Fitting a nanobody to a GGDEF domain protein

How does a binder cover a surface on which oily and charged side chains lie side by side? Hydrophobic groups gain from being buried, while polar groups that lose their water need new partners. This site, on a GGDEF domain-containing protein from an Actinomycetota bacterium, mixes both kinds across helices, strands and loops.

Target sequence: MATQEELSTDEARIAELKGQIDELRLENGTLRLQLDVLSSTDIVTGLPNTNGILQTLDSVVARHNRAGEAFGVMLVRVPAIATIGEHHGRAGVNDALRHAGALIAAGLRRLDMVGRLDDSAFLAVLPMLDEAGCDTVVTRLSKLLASVPMTFERDRLEMKPQITIALSAPGVDLGSQIIVGRVLEKSDEPGDDGVQIFKLSA

Starting nanobody (VHH): QVQLVESGGGLVQPGGRLRLSCAASGFTSNIIINQWYRQSPGTERELVAAIMVEVGRADYGDSVKGRFTISRDNAKTTVYLEMNSLKPEDTATYYCSAYVRSRRYWGRGTQVTVSS

Here is the predicted structure of the unmutated complex.
Amino acid sequence: MATQEELSTDEARIAELKGQIDELRLENGTLRLQLDVLSSTDIVTGLPNTNGILQTLDSVVARHNRAGEAFGVMLVRVPAIATIGEHHGRAGVNDALRHAGALIAAGLRRLDMVGRLDDSAFLAVLPMLDEAGCDTVVTRLSKLLASVPMTFERDRLEMKPQITIALSAPGVDLGSQIIVGRVLEKSDEPGDDGVQIFKLSA
Amino acid sequence: QVQLVESGGGLVQPGGRLRLSCAASGFTSNIIINQWYRQSPGTERELVAAIMVEVGRADYGDSVKGRFTISRDNAKTTVYLEMNSLKPEDTATYYCSAYVRSRRYWGRGTQVTVSS
Repeated sequence: MATQEELSTDEARIAELKGQIDELRLENGTLRLQLDVLSSTDIVTGLPNTNGILQTLDSVVARHNRAGEAFGVMLVRVPAIATIGEHHGRAGVNDALRHAGALIAAGLRRLDMVGRLDDSAFLAVLPMLDEAGCDTVVTRLSKLLASVPMTFERDRLEMKPQITIALSAPGVDLGSQIIVGRVLEKSDEPGDDGVQIFKLSA
Repeated sequence: QVQLVESGGGLVQPGGRLRLSCAASGFTSNIIINQWYRQSPGTERELVAAIMVEVGRADYGDSVKGRFTISRDNAKTTVYLEMNSLKPEDTATYYCSAYVRSRRYWGRGTQVTVSS
């Protein structure tokens, strides 16, 4: 059992260590923010991170608002990644993100850009996209993800995507964050076949 | 567990101001985007403001641009909607939302009524 002096010394030590932890947490948070601002690449997948894909979206939105160039914004959700996370933890999630991300990127055109949004979702910016192009990319991504299922620690999972595409519309000038918000809202109800395509409106 | 609680609604005259707050608790992962929606009876829910948390960038719907400001206090995990120059057509239930790990969470809403 600790004496009164030992308890008082321990309390002072605990207070000092707590102060050091708080200081390190603040420094860690600052360094992470600095890294995110200077980096546009997701370290898990090698794809653009959220900041990187938003920069691409800004450019496409600016061209649309200035010159009327059509574009699409595509959210790809892969619910199987959440299932893998429940059974296999972070390592499973990271492997699934790398797998799905690589296949999505391989299914897009050279002008397209896809970035990681979170643990089970990707956001893509698709310049010069119309309705026919939507059908093409949905078919290609669905096929590609189905034909290369993931295996993790003997579990074999099909990476069936839920795809939501927002198409630009002439005369509809929206900010990037509003566009992302609307794509996310539509994706809350993914439709019968997991695919939704809609036009942006004011 | 995970909870979003709006506050700050009420009755205000046209031209008035209100500040809505949305306190978030129980979140263990980073929020991607915070949003404010509104809905009047018989209408569809309207997205009025959004802020991308990591980059701190905000946008607004045309109906509120220039009058409303969304902001976030990262230390308190609280999102605000500053509403100025309120109009009767701003009358609605206002909901905050958070998008985390491909899931959307909603608050219960706070009523804003703009009337003489």

All structures and outcomes here are computational predictions, with no laboratory measurement behind them. Numbering runs sequentially along each chain and follows no antibody scheme. Each mutant is made from and compared with the incumbent, the best design so far, which at first is the starting nanobody.

1. What follows from threonine in place of Asn30, a CDR1 residue with no steady hold on the target? The modelled interface is essentially unchanged, and the incumbent stays. Threonine finds no partner either, which probably explains the indifference. Elsewhere, binder Gln35 gains a hydrogen bond to the backbone of target Gly181 and binder Leu47 meets target Arg182, to no net benefit.

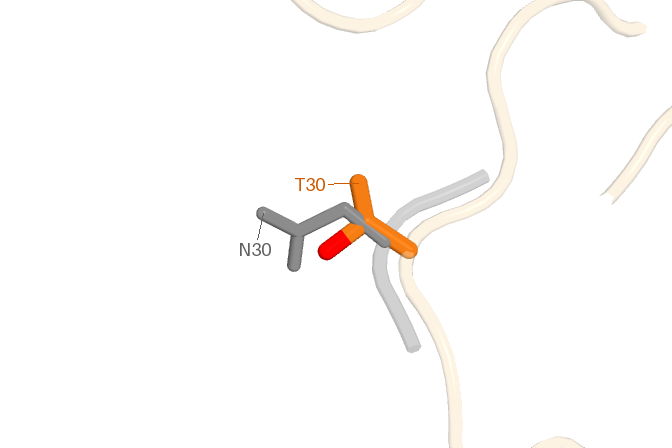
Threonine in place of Asn30, with the old side chain gray and the new one orange; target residues, blue in the close-ups, are too distant to appear here. Here and below, any dashes link polar atoms that lie close in one sampled model; the text follows the consensus of the predictions, so the two can differ.

2. Met52 in CDR2 rests against target Leu54 and Gln177. How does a mutant with alanine in its place fare? The modelled interface deteriorates sharply, leaving no reliable placement of the nanobody. A methyl group cannot match methionine's reach, so the mutation probably leaves a gap over the target helices.

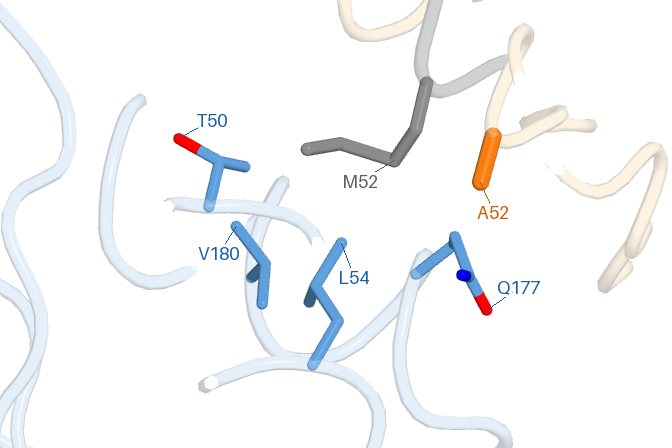
Alanine in place of Met52, with target Thr50, Leu54, Gln177 and Val180.

3. Asp59 in CDR2 touches target Gly175, Gln177 and Ile178 and hydrogen-bonds to the backbone of Ser176 and Gln177. What does tyrosine do in its place? The modelled interface deteriorates greatly, and the pose becomes uncertain. A short carboxylate suits the exposed backbone NH groups at the start of a helix, and a bulky ring probably cannot reproduce that fit.

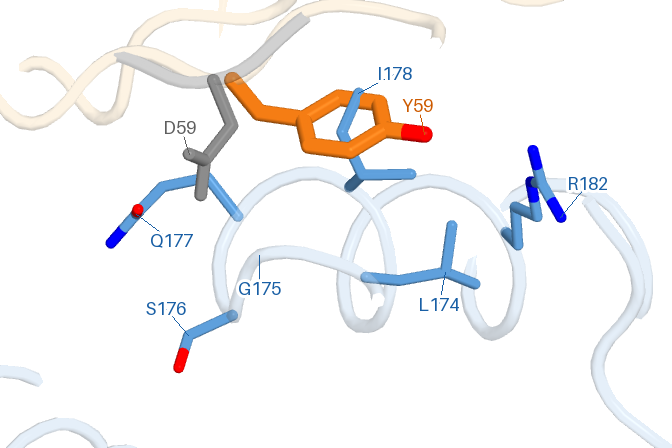
Tyrosine in place of Asp59, overlaid on the incumbent's pose, with target Leu174, Gly175, Ser176, Gln177, Ile178 and Arg182.

4. What is the effect of isoleucine in place of Val55, the CDR2 residue lying against target Asn51? Although the mutation adds just one carbon, the modelled interface deteriorates severely and no dependable pose emerges. The contacts do not explain so large a loss.

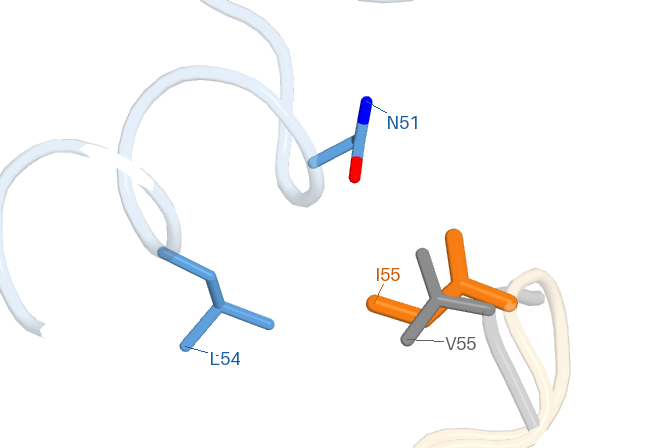
Isoleucine in place of Val55, with target Asn51 and Leu54.

5. Ser102 in CDR3 hydrogen-bonds to target Asp118 and Ser120, and its backbone also bonds to Asp118. What happens with proline in its place? The modelled interface deteriorates by a wide margin, and the complex cannot be placed with confidence. Proline has neither a hydroxyl nor a backbone NH, so it probably breaks up this polar network.

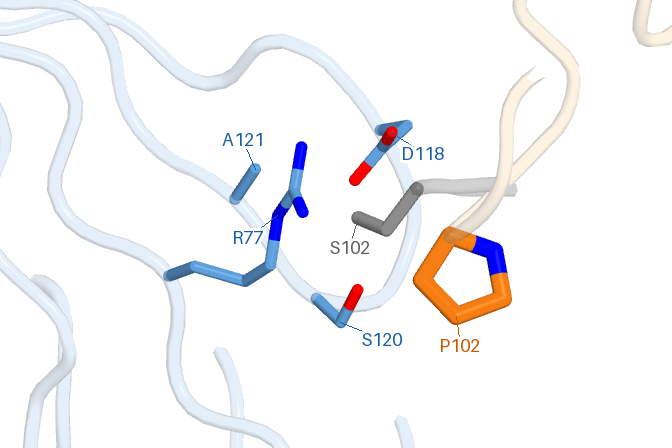
Proline in place of Ser102, with target Arg77, Asp118, Ser120 and Ala121.

6. How does isoleucine in place of Ser102 compare, facing the same target partners, Asp118 and Ser120? Again the modelled interface deteriorates heavily, with no trustworthy pose. The backbone NH survives this mutation, which suggests that the side chain matters too: a branched hydrocarbon offers these polar groups bulk and no hydrogen bond.

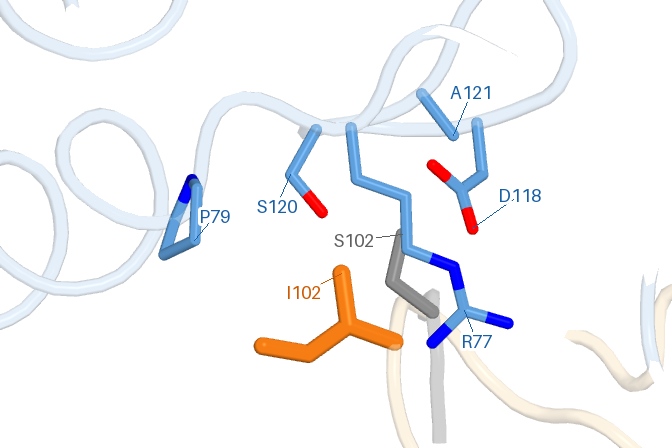
Isoleucine in place of Ser102, with target Arg77, Pro79, Asp118, Ser120 and Ala121.

7. With asparagine in place of Ser102, an amide replaces the hydroxyl beside target Asp118 and Ser120. What results? The modelled interface deteriorates steeply, and the binding arrangement is unresolved. Polarity alone seems insufficient, and the position probably needs serine's small size and bonding geometry.

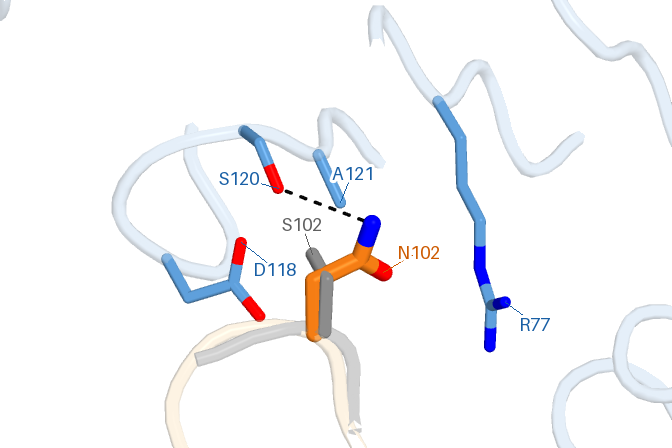
Asparagine in place of Ser102, with target Arg77, Asp118, Ser120 and Ala121.

8. What about glutamate in place of Asp59, the CDR2 residue bonded to the backbone of target Ser176 and Gln177? Despite the conserved charge, the modelled interface deteriorates badly and yields no credible pose. The extra methylene probably carries the carboxylate past its partners. Together with the tyrosine mutant, this points to a strict limit on length.

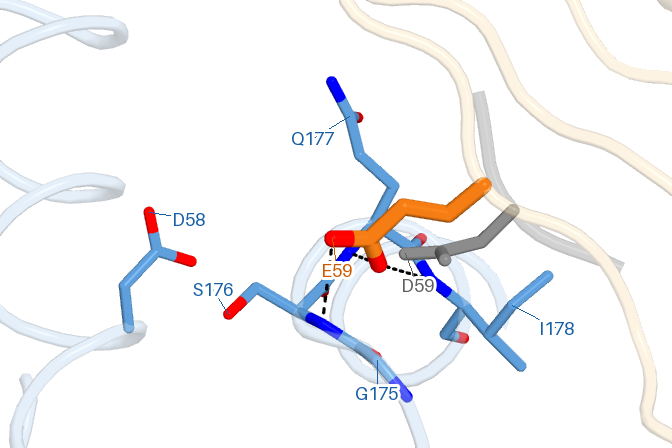
Glutamate in place of Asp59, with target Asp58, Gly175, Ser176, Gln177 and Ile178.

9. Arg104 in CDR3 lies against target Asp188, forms a salt bridge with it and hydrogen-bonds to the backbone of Leu184. What does leucine bring in its place? The modelled interface improves, and this mutant becomes the incumbent. Leu104 nestles against target Glu185 and Asp188, while binder Arg45 gains a salt bridge with Glu185. Binder Tyr99 picks up target Leu117 but loses its hydrogen bond to Arg77, and binder Ile32 loosens from Leu117 and Asp118. Exposed salt bridges often earn little, so compact packing and the new pairing plausibly outweigh the losses.

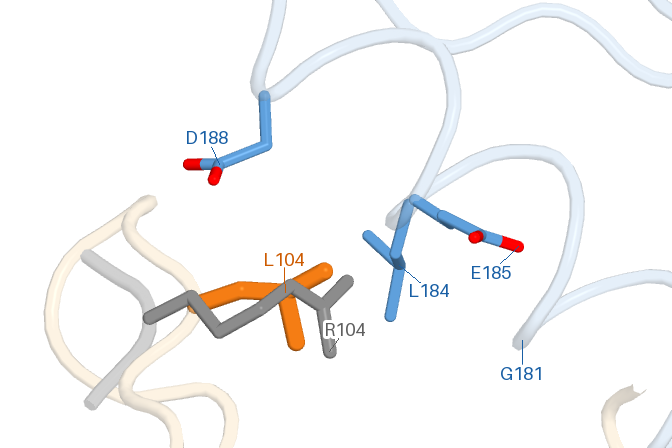
Leucine in place of Arg104, with target Gly181, Leu184, Glu185 and Asp188.

10. Ile33 in CDR1 only grazes target Gln177, Gly181 and Leu184. What comes of valine in its place, with Leu104 retained? The modelled interface deteriorates drastically, and the nanobody has no well-defined position. A light contact can evidently still matter, and shortening the side chain may enlarge a space that is already underfilled.

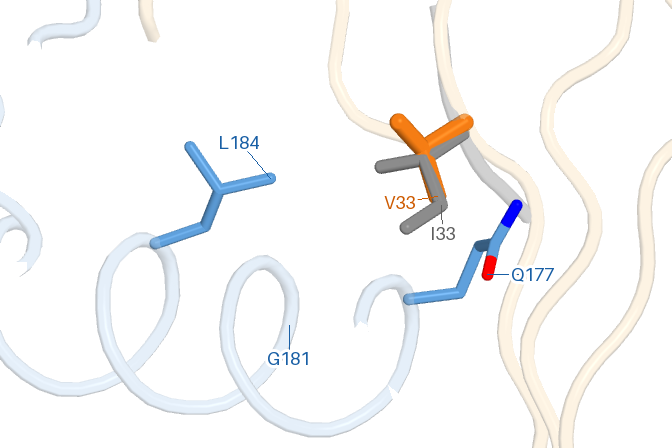
Valine in place of Ile33, with target Gln177, Gly181 and Leu184.

11. In the incumbent, Ser102 bonds to target Asp118 and Ser120 and, through its backbone, to Arg77 and Asp118. How does arginine perform in its place? A large deterioration of the modelled interface follows, with the pose in doubt. Arginine could in principle pair with Asp118, but it is probably too long for serine's niche and may be repelled by target Arg77.

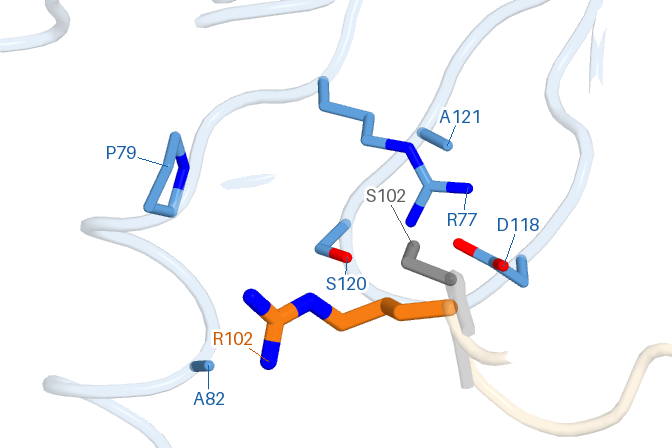
Arginine in place of Ser102, with target Arg77, Pro79, Ala82, Asp118, Ser120 and Ala121.

12. What does tyrosine do in place of Ile32, the CDR1 residue that now just brushes target Leu117? The modelled interface deteriorates strongly, and no convincing complex is predicted. The ring may crowd the target or distort CDR1, though the contacts do not settle the cause.

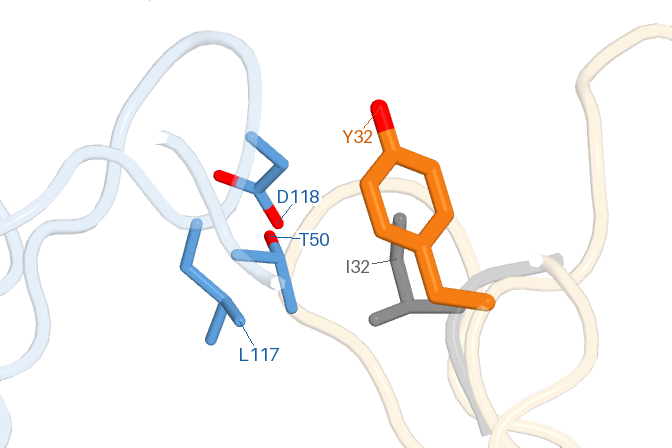
Tyrosine in place of Ile32, with target Thr50, Leu117 and Asp118.

13. Val100 in CDR3 makes no lasting contact with the target. What is the result of serine in its place? The modelled interface improves, and Ser100 joins Leu104 in a new incumbent. Serine makes no steady contact either, so the contacts leave the gain unexplained. An effect on the shape of the loop is one possibility.

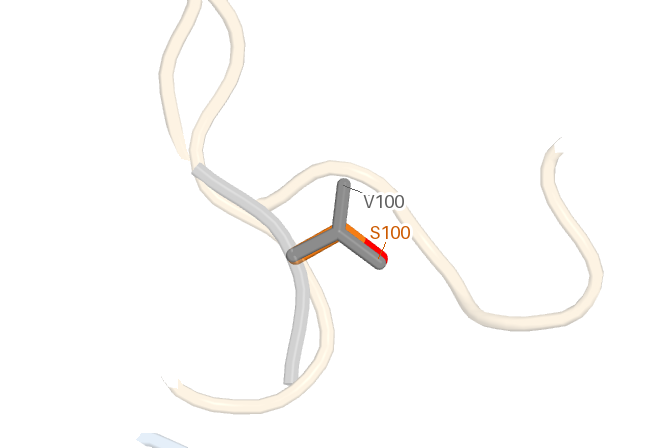
Serine in place of Val100, with no target residue near enough to be drawn.

14. Ile33 now skims target Gln177, Val180, Gly181 and Leu184. What happens with phenylalanine in its place? The modelled interface improves greatly, and the mutant takes over as incumbent. Phe33 presses against target Thr50, Val180 and Leu184, probably filling a largely hydrophobic hollow, which would also explain the loss with valine. Around it, binder Tyr99 gains a hydrogen bond to target Asp118, and binder Leu104 reaches Leu184. In CDR2, Met52 shifts from target Leu54 and Gln177 to Asn51, from which binder Val55 eases away.

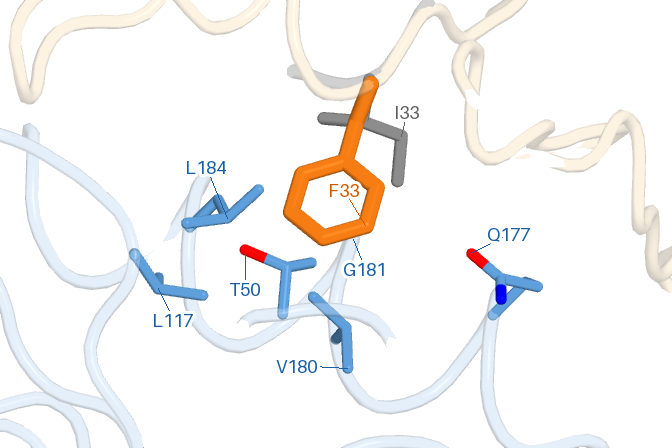
Phenylalanine in place of Ile33, with target Thr50, Leu117, Gln177, Val180, Gly181 and Leu184.

15. With Phe33 present, Val55 has only a faint contact with target Asn51. How does leucine fare in its place? The modelled interface holds about level, so the incumbent remains. Leu55 makes firmer contact with Asn51 and binder Met52 regains target Leu54, but this extra packing appears to be worth little.

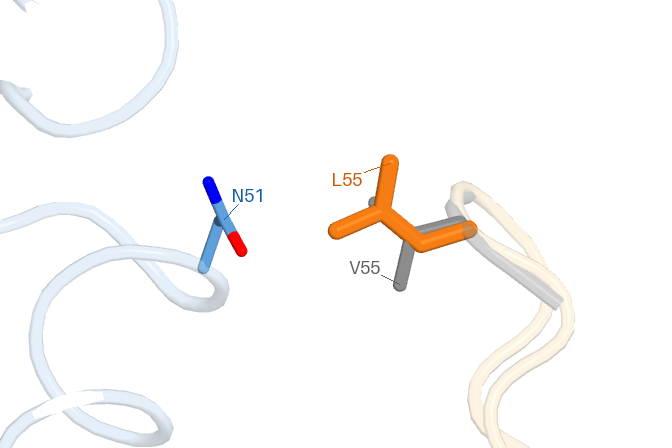
Leucine in place of Val55, with target Asn51.

16. And what of histidine in place of Val55, at that same light contact with target Asn51? There is no appreciable change in the modelled interface, and valine is kept. His55 leans on Asn51, binder Phe33 and Met52 both reach target Leu54, and binder Arg57 loses touch with Gln177. Position 55 seems tolerant here. The earlier loss with isoleucine may reflect its particular shape or the earlier background, which lacked Phe33.

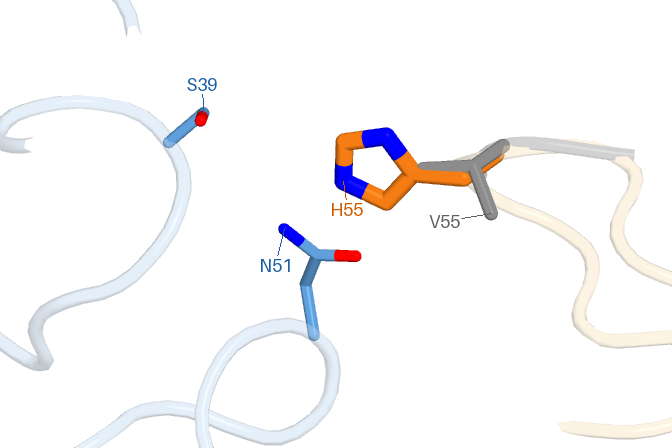
Histidine in place of Val55, with target Ser39 and Asn51.

17. Tyr99 in CDR3 lies against target Leu117 and Leu184 and hydrogen-bonds to Asp118. What does glutamine do in its place? The modelled interface deteriorates sharply, and the incumbent stands. Gln99 keeps the Asp118 bond and the Leu184 contact but lets go of Leu117. Binder Phe33 gains target Leu54 and the backbone of binder Arg57 bonds to Gln177, without making up the loss. The ring's broad surface between the leucines is probably what counts.

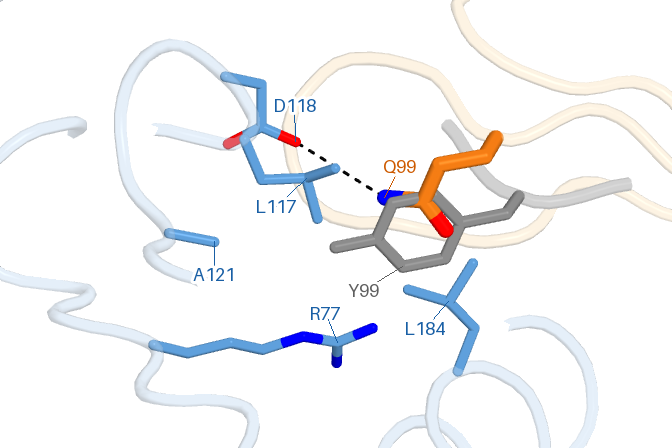
Glutamine in place of Tyr99, with target Arg77, Leu117, Asp118, Ala121 and Leu184.

The best design overall is mutant 14, with phenylalanine in place of Ile33, serine in place of Val100 and leucine in place of Arg104. Its interface is confidently predicted and greatly improved over the starting model.

Final nanobody: QVQLVESGGGLVQPGGRLRLSCAASGFTSNIIFNQWYRQSPGTERELVAAIMVEVGRADYGDSVKGRFTISRDNAKTTVYLEMNSLKPEDTATYYCSAYSRSRLYWGRGTQVTVSS

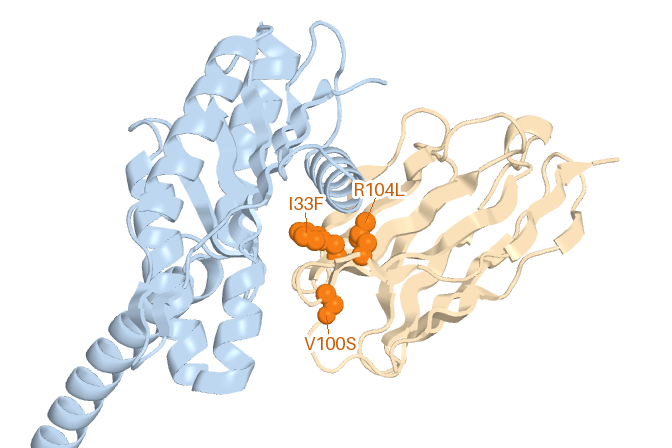
The whole final complex, with the target pale blue, the binder pale orange and the side chains that differ from the start as orange spheres.

What, then, does this target want? The predictions favor aromatic rings around target Leu184: phenylalanine at binder position 33, reaching Thr50 and Val180, and tyrosine at 99, reaching Leu117 and Asp118. They prefer leucine to arginine at 104, along target Leu184, Glu185 and Asp188, and methionine to alanine at 52. Serine is favored over valine at 100, for reasons the contacts do not reveal.

The favored polar anchors are short: binder Asp59 against the backbone of target Ser176 and Gln177, and binder Ser102 beside Arg77 and Asp118. Salt bridges from binder Arg57 to target Asp58 and from binder Arg45 to target Glu185 also appear, along with packing by binder Tyr37, Leu47 and Ala50, though no mutation tests these residues.

The predictions argue against shrinking binder positions 33 or 52, removing the ring at 99, placing tyrosine at 32, or replacing Asp59 or Ser102, even with a similar residue. Threonine at 30 makes little difference, as does leucine or histidine at 55 in the final background, but isoleucine at 55 warrants caution.